# Mutating a helical minibinder against FlgB

A lone tyrosine sits among the leucines and glutamates of a largely helical site on the flagellar basal body rod protein FlgB from Acidobacteriaceae. This protein is the target of an 82-residue minibinder.

Target sequence, possibly one domain of the protein: MHISTPLSGELGQYLDLSSAELKLTAANMANLDTPGYRTQGFDFASEMQTAVAEAQWGKPGGESGPSDPMSVPRPRDVDGLLERPDGNNVSMDREGLKMAESQLQFRTGIELLKREYSRVSDAIHSDK

Starting binder: SSDLIEIIKQIMVQIGLLLKDDPEEAEELLREAEEIEEKAKKGDPDADEEAIKLFKKMMKLKAKVEQRKKNKSDKKKKKNNN

This is the structural model for those sequences.
């Protein structure tokens, strides 16, 4: 589902980030047994900053990152996790928790967005 | 669409997951969430907009927590640029 309304644009950006988190968590769990695989994560603060800038400037990932020239979101290795002898550092418990958190986050945002659309629709209807 | 009180409770759960990382701000947001929940129970029309703002504040707190973790990770990152 693409969220593009001007009334809820910032909320839509948060939903896109939540979806990206879910995809990364799923990819990490799919590689639980892949030798040498490194757990991937987002730089969430940087991604939120980029998403807000894109909403204001309308640029599709230009050179406008204030502190980082890379404006396209990129996964990054997660450090500090227990590493197995094959180099894989995926933690099933950690990724499972992150998946549950991201799912709840996404569902909550979708429910808020659906309520906002209903409220706007009702307000238009009641204006006579 | 879902009951606004249930949505506010979902936000409270997510704020609760941040208690270990930033107990002062998470506790403040939980107090705010309780106030918004009471407005929602009374049918206060402001409750919907306030719930969206609360969700945004929770997301911003999550970003602050993640930034602290990234700052530590950046110090451990191998230097292949220099």
């Amino acid at each position: 589902m693409h969220i593009s309304t001007p009334l809820s644009g910032e909320l839509g950006q948060y939903l896109d980030l939540s979806s990206a988190e879910l995809k990364l968590t799923a990819a990490n769990m799919a590689n639980l047994d892949t030798p040498g695989y490194r757990t991937q994560g987002f730089d969430f603060a940087s991604e939120m900053q980029t998403a807000v800038a894109e909403a204001q400037w309308g640029k599709p990932g230009g050179e406008s990152g204030p502190s980082d020239p890379m404006s396209v979101p990129r996964p990054r290795d997660v450090d500090g996790l227990l590493e197995r002898p094959d180099g894989n550092n995926v933690s099933m418990d950690r990724e499972g928790l992150k998946m549950a958190e991201s799912q709840l986050q996404f569902r909550t945002g979708i429910e808020l967005l659906k309520r906002e659309y209903s409220r706007v629709s009702d307000a238009i209807h009641s204006d006579k | 669409s879902s009951d606004l009180i249930e949505i506010i409770k979902q936000i409270m759960v997510q704020i609760g997951l941040l208690l270990k990382d930033d107990p002062e701000e998470a506790e403040e947001l939980l107090r705010e969430a309780e106030e918004i929940e009471e407005k929602a129970k009374k049918g206060d029309p402001d409750a919907d907009e306030e719930a969206i703002k609360l969700f945004k504040k929770m997301m911003k707190l999550k970003a602050k927590v993640e930034q602290r973790k990234k700052n530590k990770s950046d110090k451990k990152k191998k230097k292949n640029n220099n």

All structures and binding outcomes here come from computation, and none has been measured.

The starting binder meets FlgB with its first and third helices. The first lies along the target helix that runs from Glu101 to Arg115. The third touches that helix too, and also reaches target Leu11, Tyr14 and Phe44. Each mutant is compared with the parent sequence, meaning the best design up to that point.

## Phe55 to Val

Changing binder Phe55 to Val greatly reduces predicted binding. The phenylalanine, on the third helix, rests against target Leu11, Thr108, Gly109 and Leu112, whereas valine touches only target Tyr14. Binder Lys56 also loses its contact with that tyrosine, and a new salt bridge from binder Asp48 to target Arg119 does not compensate. Valine is probably too short to span the two target helices.

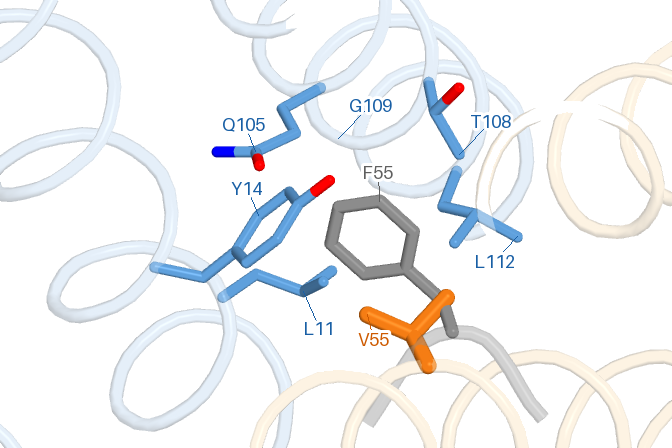
Phe55 to Val, with the old side chain in gray, the new one in orange, and target residues including Leu11, Tyr14 and Leu112 in blue. Each close-up shows one of several predicted models, with close polar atoms joined by dashes; the discussion ignores those that don't recur across predictions.

## Phe55 to Ser

With binder Phe55 mutated to Ser, the modelled interaction gets far weaker. The binder cannot be placed reliably, so its new contacts are unknown. A small polar side chain would presumably leave the space between target Leu11 and Leu112 unfilled.

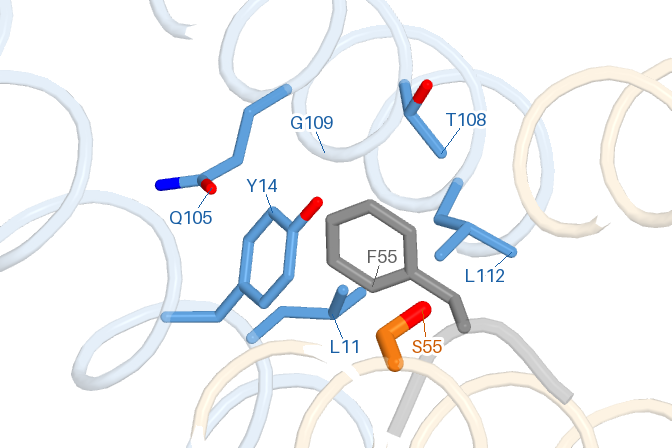
Phe55 to Ser, shown with target Leu11, Thr108, Gly109 and Leu112.

## Phe55 to Ile

The Phe55 to Ile mutant is far inferior by the score and yields no dependable model of the complex. Isoleucine keeps this binder position hydrophobic, so that property alone seems insufficient. A flat ring may fit over target Gly109, which has no side chain, in a way that a branched residue cannot.

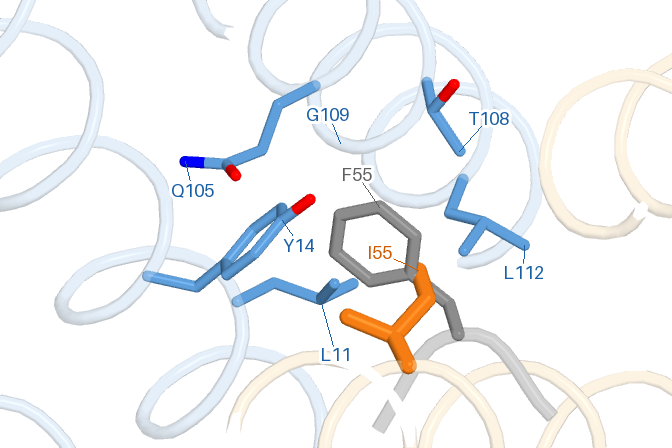
Phe55 to Ile, near target Leu11, Gly109 and Leu112.

## Asp48 to Tyr

Mutating binder Asp48 to Tyr sharply reduces predicted binding. The aspartate, early in the third helix, forms a salt bridge with target Arg115 and lies against Arg119. The mutant's position on FlgB is uncertain. Lost negative charge beside two arginines is a plausible cause, though the added bulk could also matter.

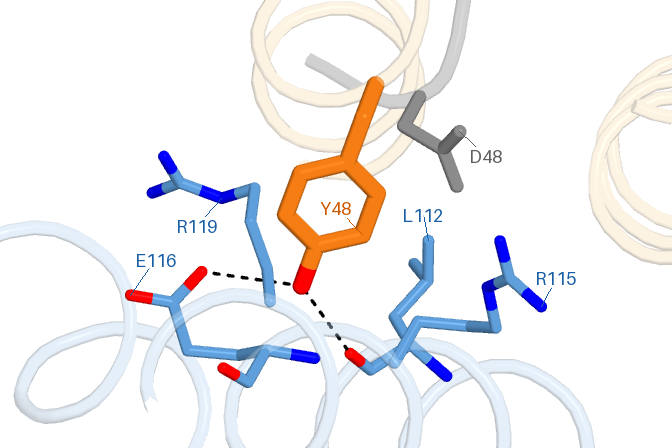
Asp48 to Tyr, with target Leu112, Arg115, Glu116 and Arg119.

## Met59 to Leu

Predicted binding is essentially unchanged when binder Met59 goes to Leu. Both side chains reach from the third helix to target Tyr14 and Gln105, and leucine exchanges target Phe44 for Met48. A backbone hydrogen bond between binder Ser2 and target Arg115 disappears. A similarly sized hydrophobic residue appears to serve about equally well, and the parent sequence keeps methionine.

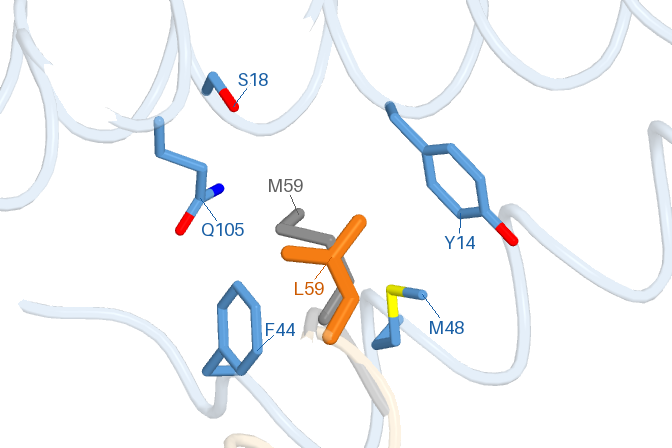
Met59 to Leu, among target Tyr14, Phe44, Met48 and Gln105.

## Lys76 to Arg

The Lys76 to Arg mutant scores about level with the parent sequence. Neither residue, far along the binder's third helix, holds a lasting contact with FlgB. Binder Asp48 gains a salt bridge to target Arg119 without evident benefit, and the mutation is not kept.

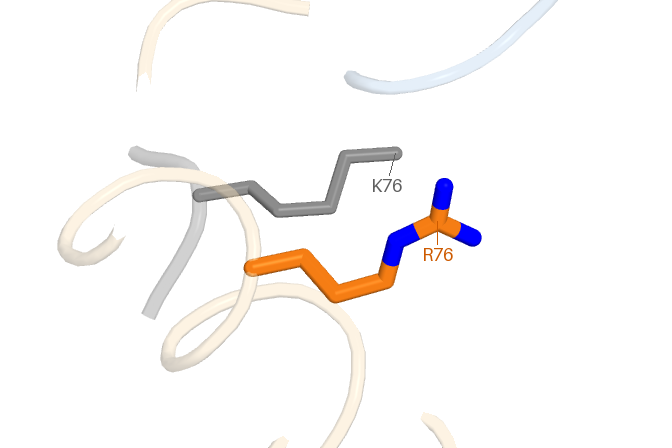
Lys76 to Arg, with the old binder superimposed on the new pose and no target residue near enough to draw.

## Pro45 to His

Changing binder Pro45 to His leaves the modelled interaction much as it was. The loop proline only grazes target Arg119, and histidine finds no consistent partner, so there seems to be little to lose or gain. Proline stays.

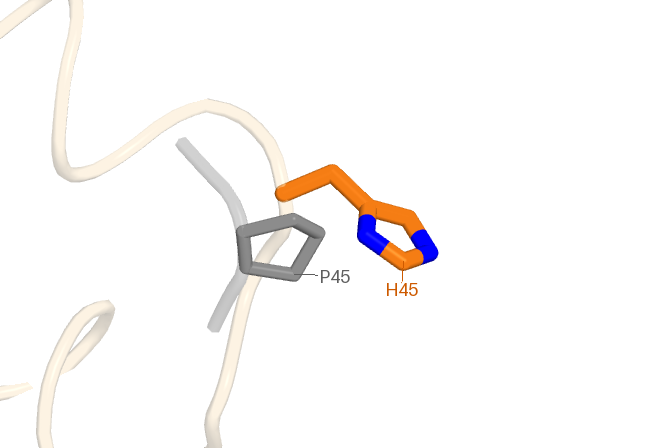
Pro45 to His, with no target residue within drawing distance.

## Ile7 to Tyr

The Ile7 to Tyr mutant is predicted to bind more weakly. On the binder's first helix, isoleucine nestles against target Glu111, Leu112 and Arg115. Tyrosine retains the first two but loses the arginine, as does the backbone of binder Ser2. Binder Gln10 and Phe55 pick up some packing, yet the larger ring apparently suits this end of the interface less well.

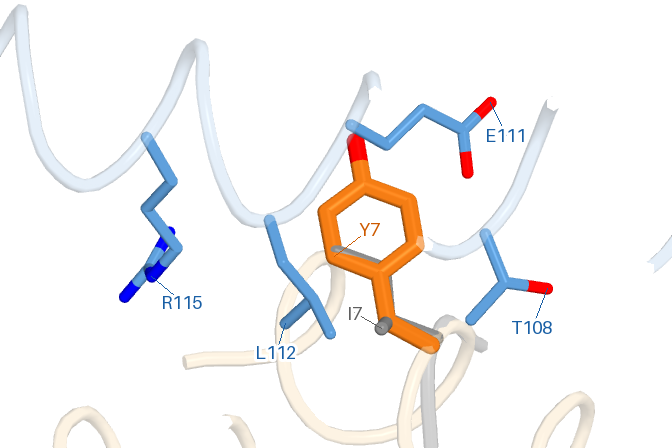
Ile7 to Tyr, beside target Thr108, Glu111, Leu112 and Arg115.

## Met59 to Ala

Shortening binder Met59 to Ala reduces predicted binding. Alanine still touches target Tyr14 but no longer reaches Phe44 or Gln105. Elsewhere, hydrogen bonding to target Arg115 shifts from binder Ser2 to Ser1. Since leucine is tolerated here, the position probably needs hydrophobic bulk more than methionine in particular.

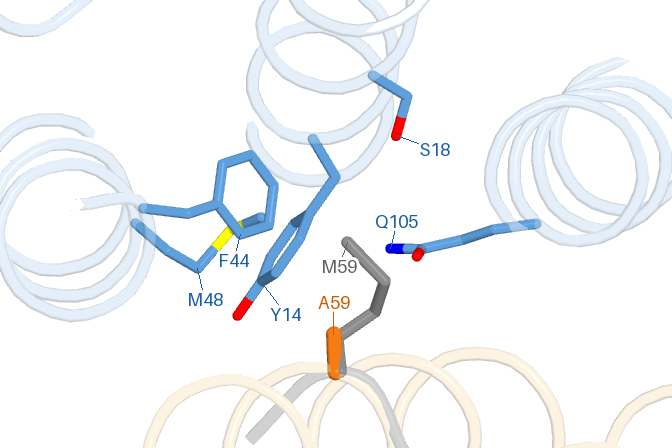
Met59 to Ala, with target Tyr14, Phe44 and Gln105.

## Gln14 to Leu

Mutating binder Gln14 to Leu improves predicted binding, and this mutant becomes the parent sequence. The glutamine, on the first helix, contacts target Leu104 and hydrogen bonds to Thr108. Leucine gives up that bond and packs against target Leu104 and Gln105. Binder Lys62 also gains a salt bridge to target Glu101, while binder Ser2 loses its backbone bond to target Arg115.

Burying an amide costs it favorable interactions with water, which a hydrogen bond may not fully repay. A nonpolar side chain may therefore be the better neighbor for target Leu104.

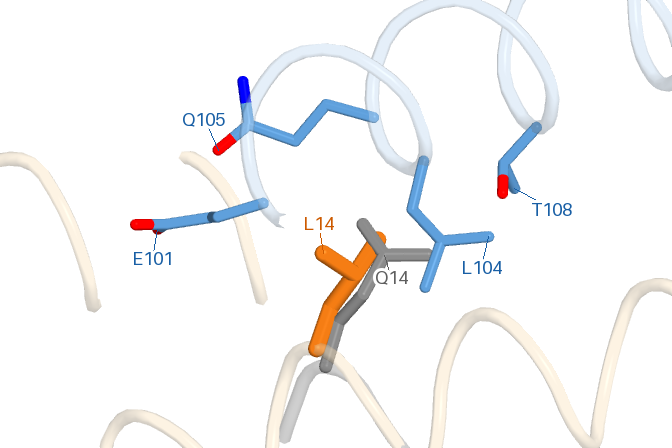
Gln14 to Leu, facing target Glu101, Leu104, Gln105 and Thr108.

## Phe55 to Arg

In the new parent sequence, Phe55 to Arg makes the modelled interaction much weaker. The binder's ring contacts target Leu11, Tyr14, Thr108, Gly109 and Leu112, while the arginine mutant has no trustworthy placement. Arginine is long enough, but it would probably bury a charge in mostly nonpolar surroundings without reproducing the ring's shape.

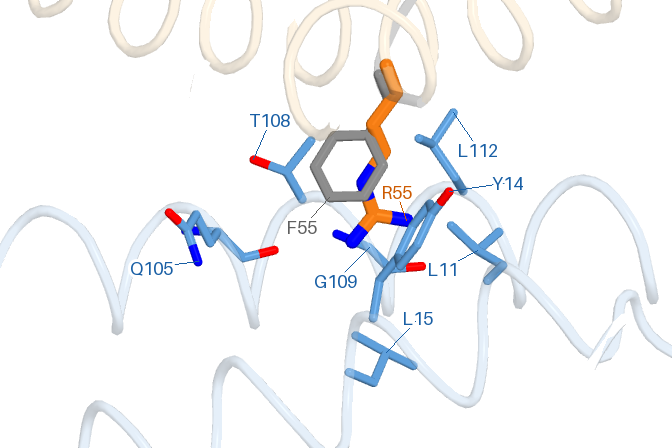
Phe55 to Arg, with the mutant overlaid on the earlier design's pose near target Leu11, Tyr14, Thr108 and Leu112.

## Gln67 to Lys

Binder Gln67 to Lys makes little difference to predicted binding and is not carried forward. Either third-helix residue leans on target Ala45. Binder Met59 gains a contact with target Met48 and binder Lys70 loses its salt bridge to target Asp43, changes that may offset each other.

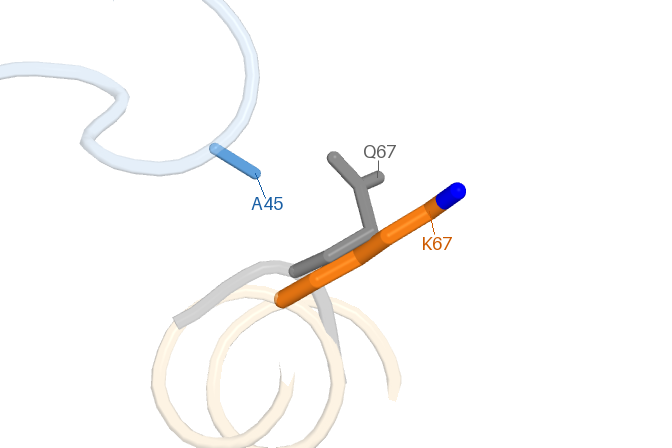
Gln67 to Lys, next to target Ala45.

## Lys56 to Phe

The Lys56 to Phe mutant is predicted to bind more tightly and becomes the parent sequence, with binder Leu14 retained. On the third helix, lysine lies against target Glu10 and Tyr14 and forms a salt bridge with the glutamate. Phenylalanine keeps both neighbors and adds target Leu7 and Leu11, while binder Met59 gains target Met48. Covering the two leucines appears to be worth more than the lost charge pair.

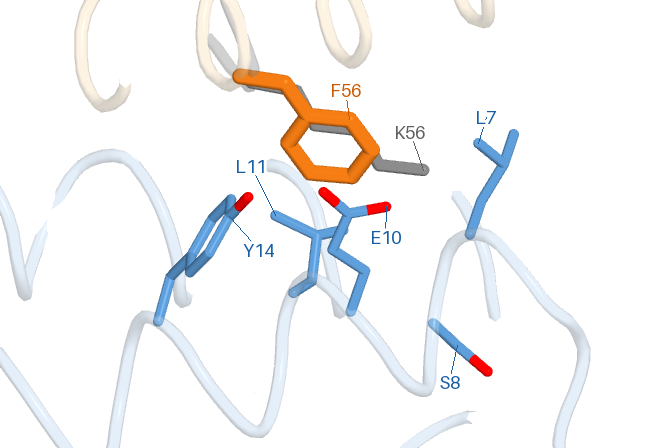
Lys56 to Phe, alongside target Leu7, Glu10, Leu11 and Tyr14.

## Lys60 to Arg

Predicted binding holds about steady with binder Lys60 changed to Arg, so lysine remains. From the third helix it only brushes target Glu10, Tyr14 and Met48, whereas arginine forms a salt bridge with Glu10. Water competes for exposed charges, which may explain why the pairing brings no clear gain.

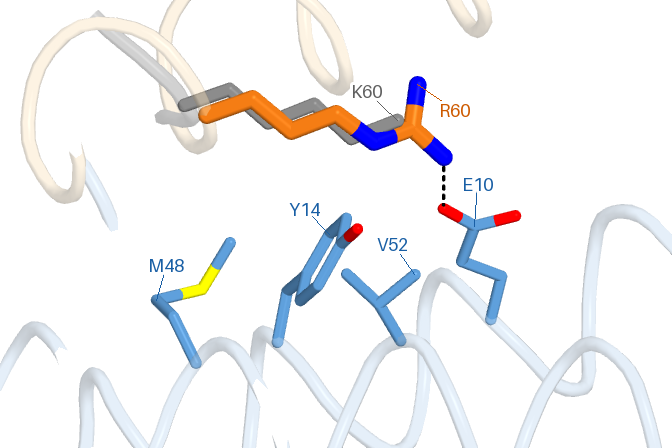
Lys60 to Arg, with target Glu10, Tyr14, Met48 and Val52.

## Glu6 to Arg

The Glu6 to Arg mutant is neither superior nor inferior by the score and is set aside. The glutamate on the binder's first helix has no stable target partner. Arginine makes a salt bridge to target Glu111, but binder Gln10 loses packing against target Thr108, possibly cancelling any benefit.

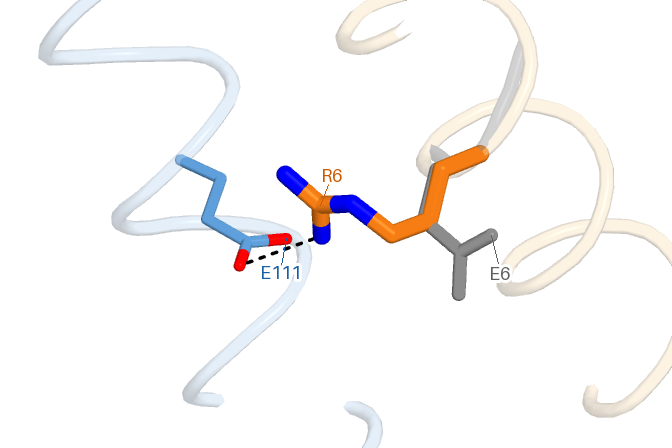
Glu6 to Arg, near target Glu111.

## Leu18 to Tyr

Changing binder Leu18 to Tyr leaves predicted binding roughly the same, and leucine is kept. This first-helix position goes from no persistent contact to a hydrogen bond with target Glu101. Binder Lys62 adds packing against that glutamate, and binder Glu66 pairs with target Lys98. The contacts do not explain the lack of improvement.

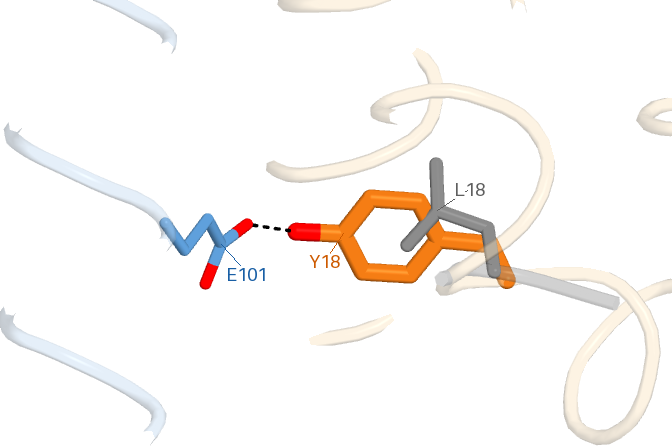
Leu18 to Tyr, beside target Glu101.

## Phe56 to Leu

The modelled interaction gets weaker when binder Phe56 is mutated to Leu. Leucine still meets target Glu10, Leu11 and Tyr14 but falls short of Leu7. This suggests that the ring's reach across the hydrophobic patch is part of its advantage, and phenylalanine stays.

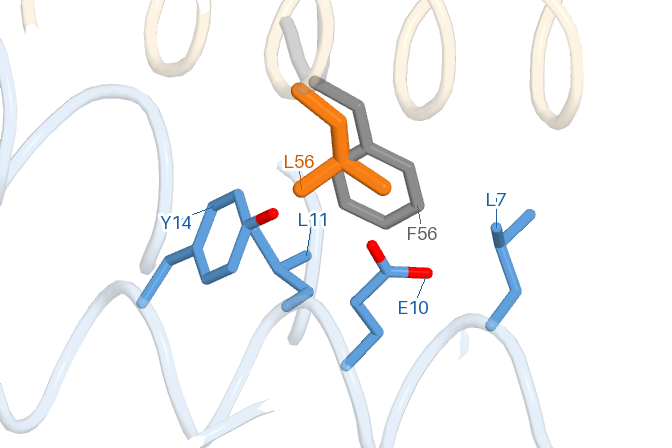
Phe56 to Leu, with target Leu7, Glu10, Leu11 and Tyr14.

## Glu49 to Lys

Binder Glu49 to Lys has no appreciable effect on predicted binding and is not adopted. Both residues touch target Leu7 from the third helix. The contact probably uses the carbon portion of the side chain, making the sign of the charge unimportant.

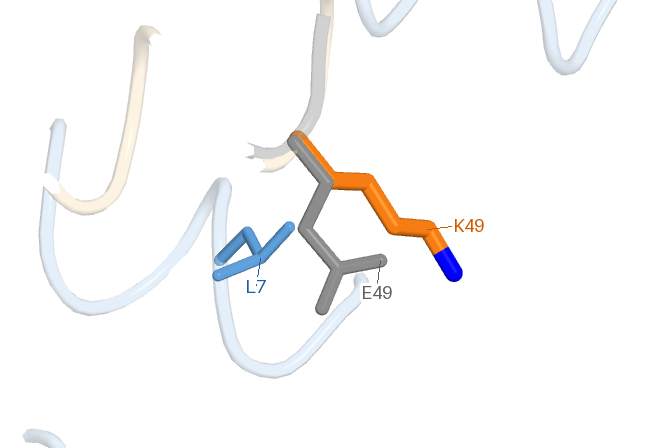
Glu49 to Lys, next to target Leu7.

## Ala51 to Trp

The Ala51 to Trp mutant is predicted to bind far more weakly. Either residue on the binder's third helix makes only glancing contact with target Leu112, so the interface contacts offer no explanation. One possibility is that the large indole disturbs packing between the binder's own helices.

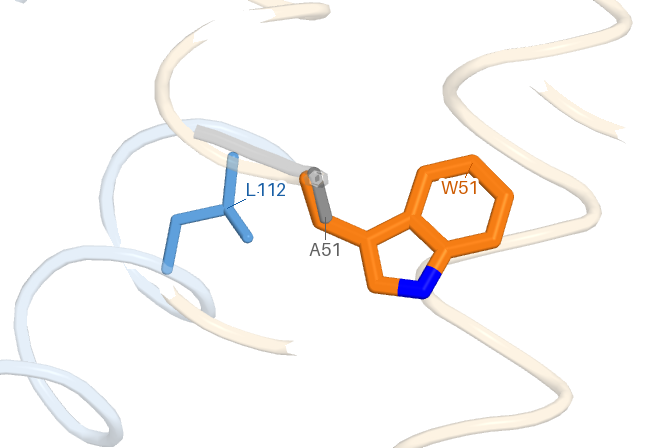
Ala51 to Trp, near target Leu112.

## The final design: Gln14 to Leu with Lys56 to Phe

The best design carries Gln14 to Leu and Lys56 to Phe, and its predicted binding is greatly improved over that of the starting binder.

Final binder: SSDLIEIIKQIMVLIGLLLKDDPEEAEELLREAEEIEEKAKKGDPDADEEAIKLFFKMMKLKAKVEQRKKNKSDKKKKKNNN

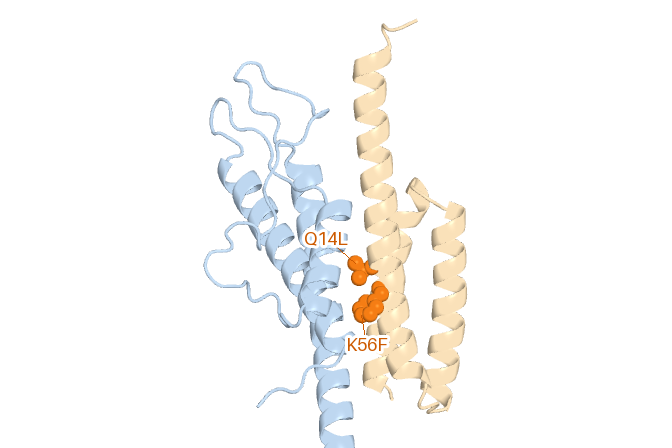
The whole final complex, with the target in pale blue, the binder in pale orange, and the mutated side chains Leu14 and Phe56 as orange spheres.

## What FlgB wants from a binder

The predictions favor adjacent aromatic rings on the binder's third helix. Phe55 spans target Leu11 and the surface around Gly109, while Phe56 extends across target Leu7, Leu11 and Tyr14. They also favor methionine or leucine at binder position 59, isoleucine over tyrosine at position 7, and leucine over glutamine at position 14, opposite target Leu104.

Beside this hydrophobic center, binder Asp48 is worth keeping near target Arg115 and Arg119, although tyrosine is the only alternative tried. Extra salt bridges or hydrogen bonds from binder positions 6, 18 and 60 bring no clear predicted gain. The binder changes to avoid are smaller or charged residues at position 55, trimming Phe56 to leucine or Met59 to alanine, and bulky rings at positions 7, 48 and 51.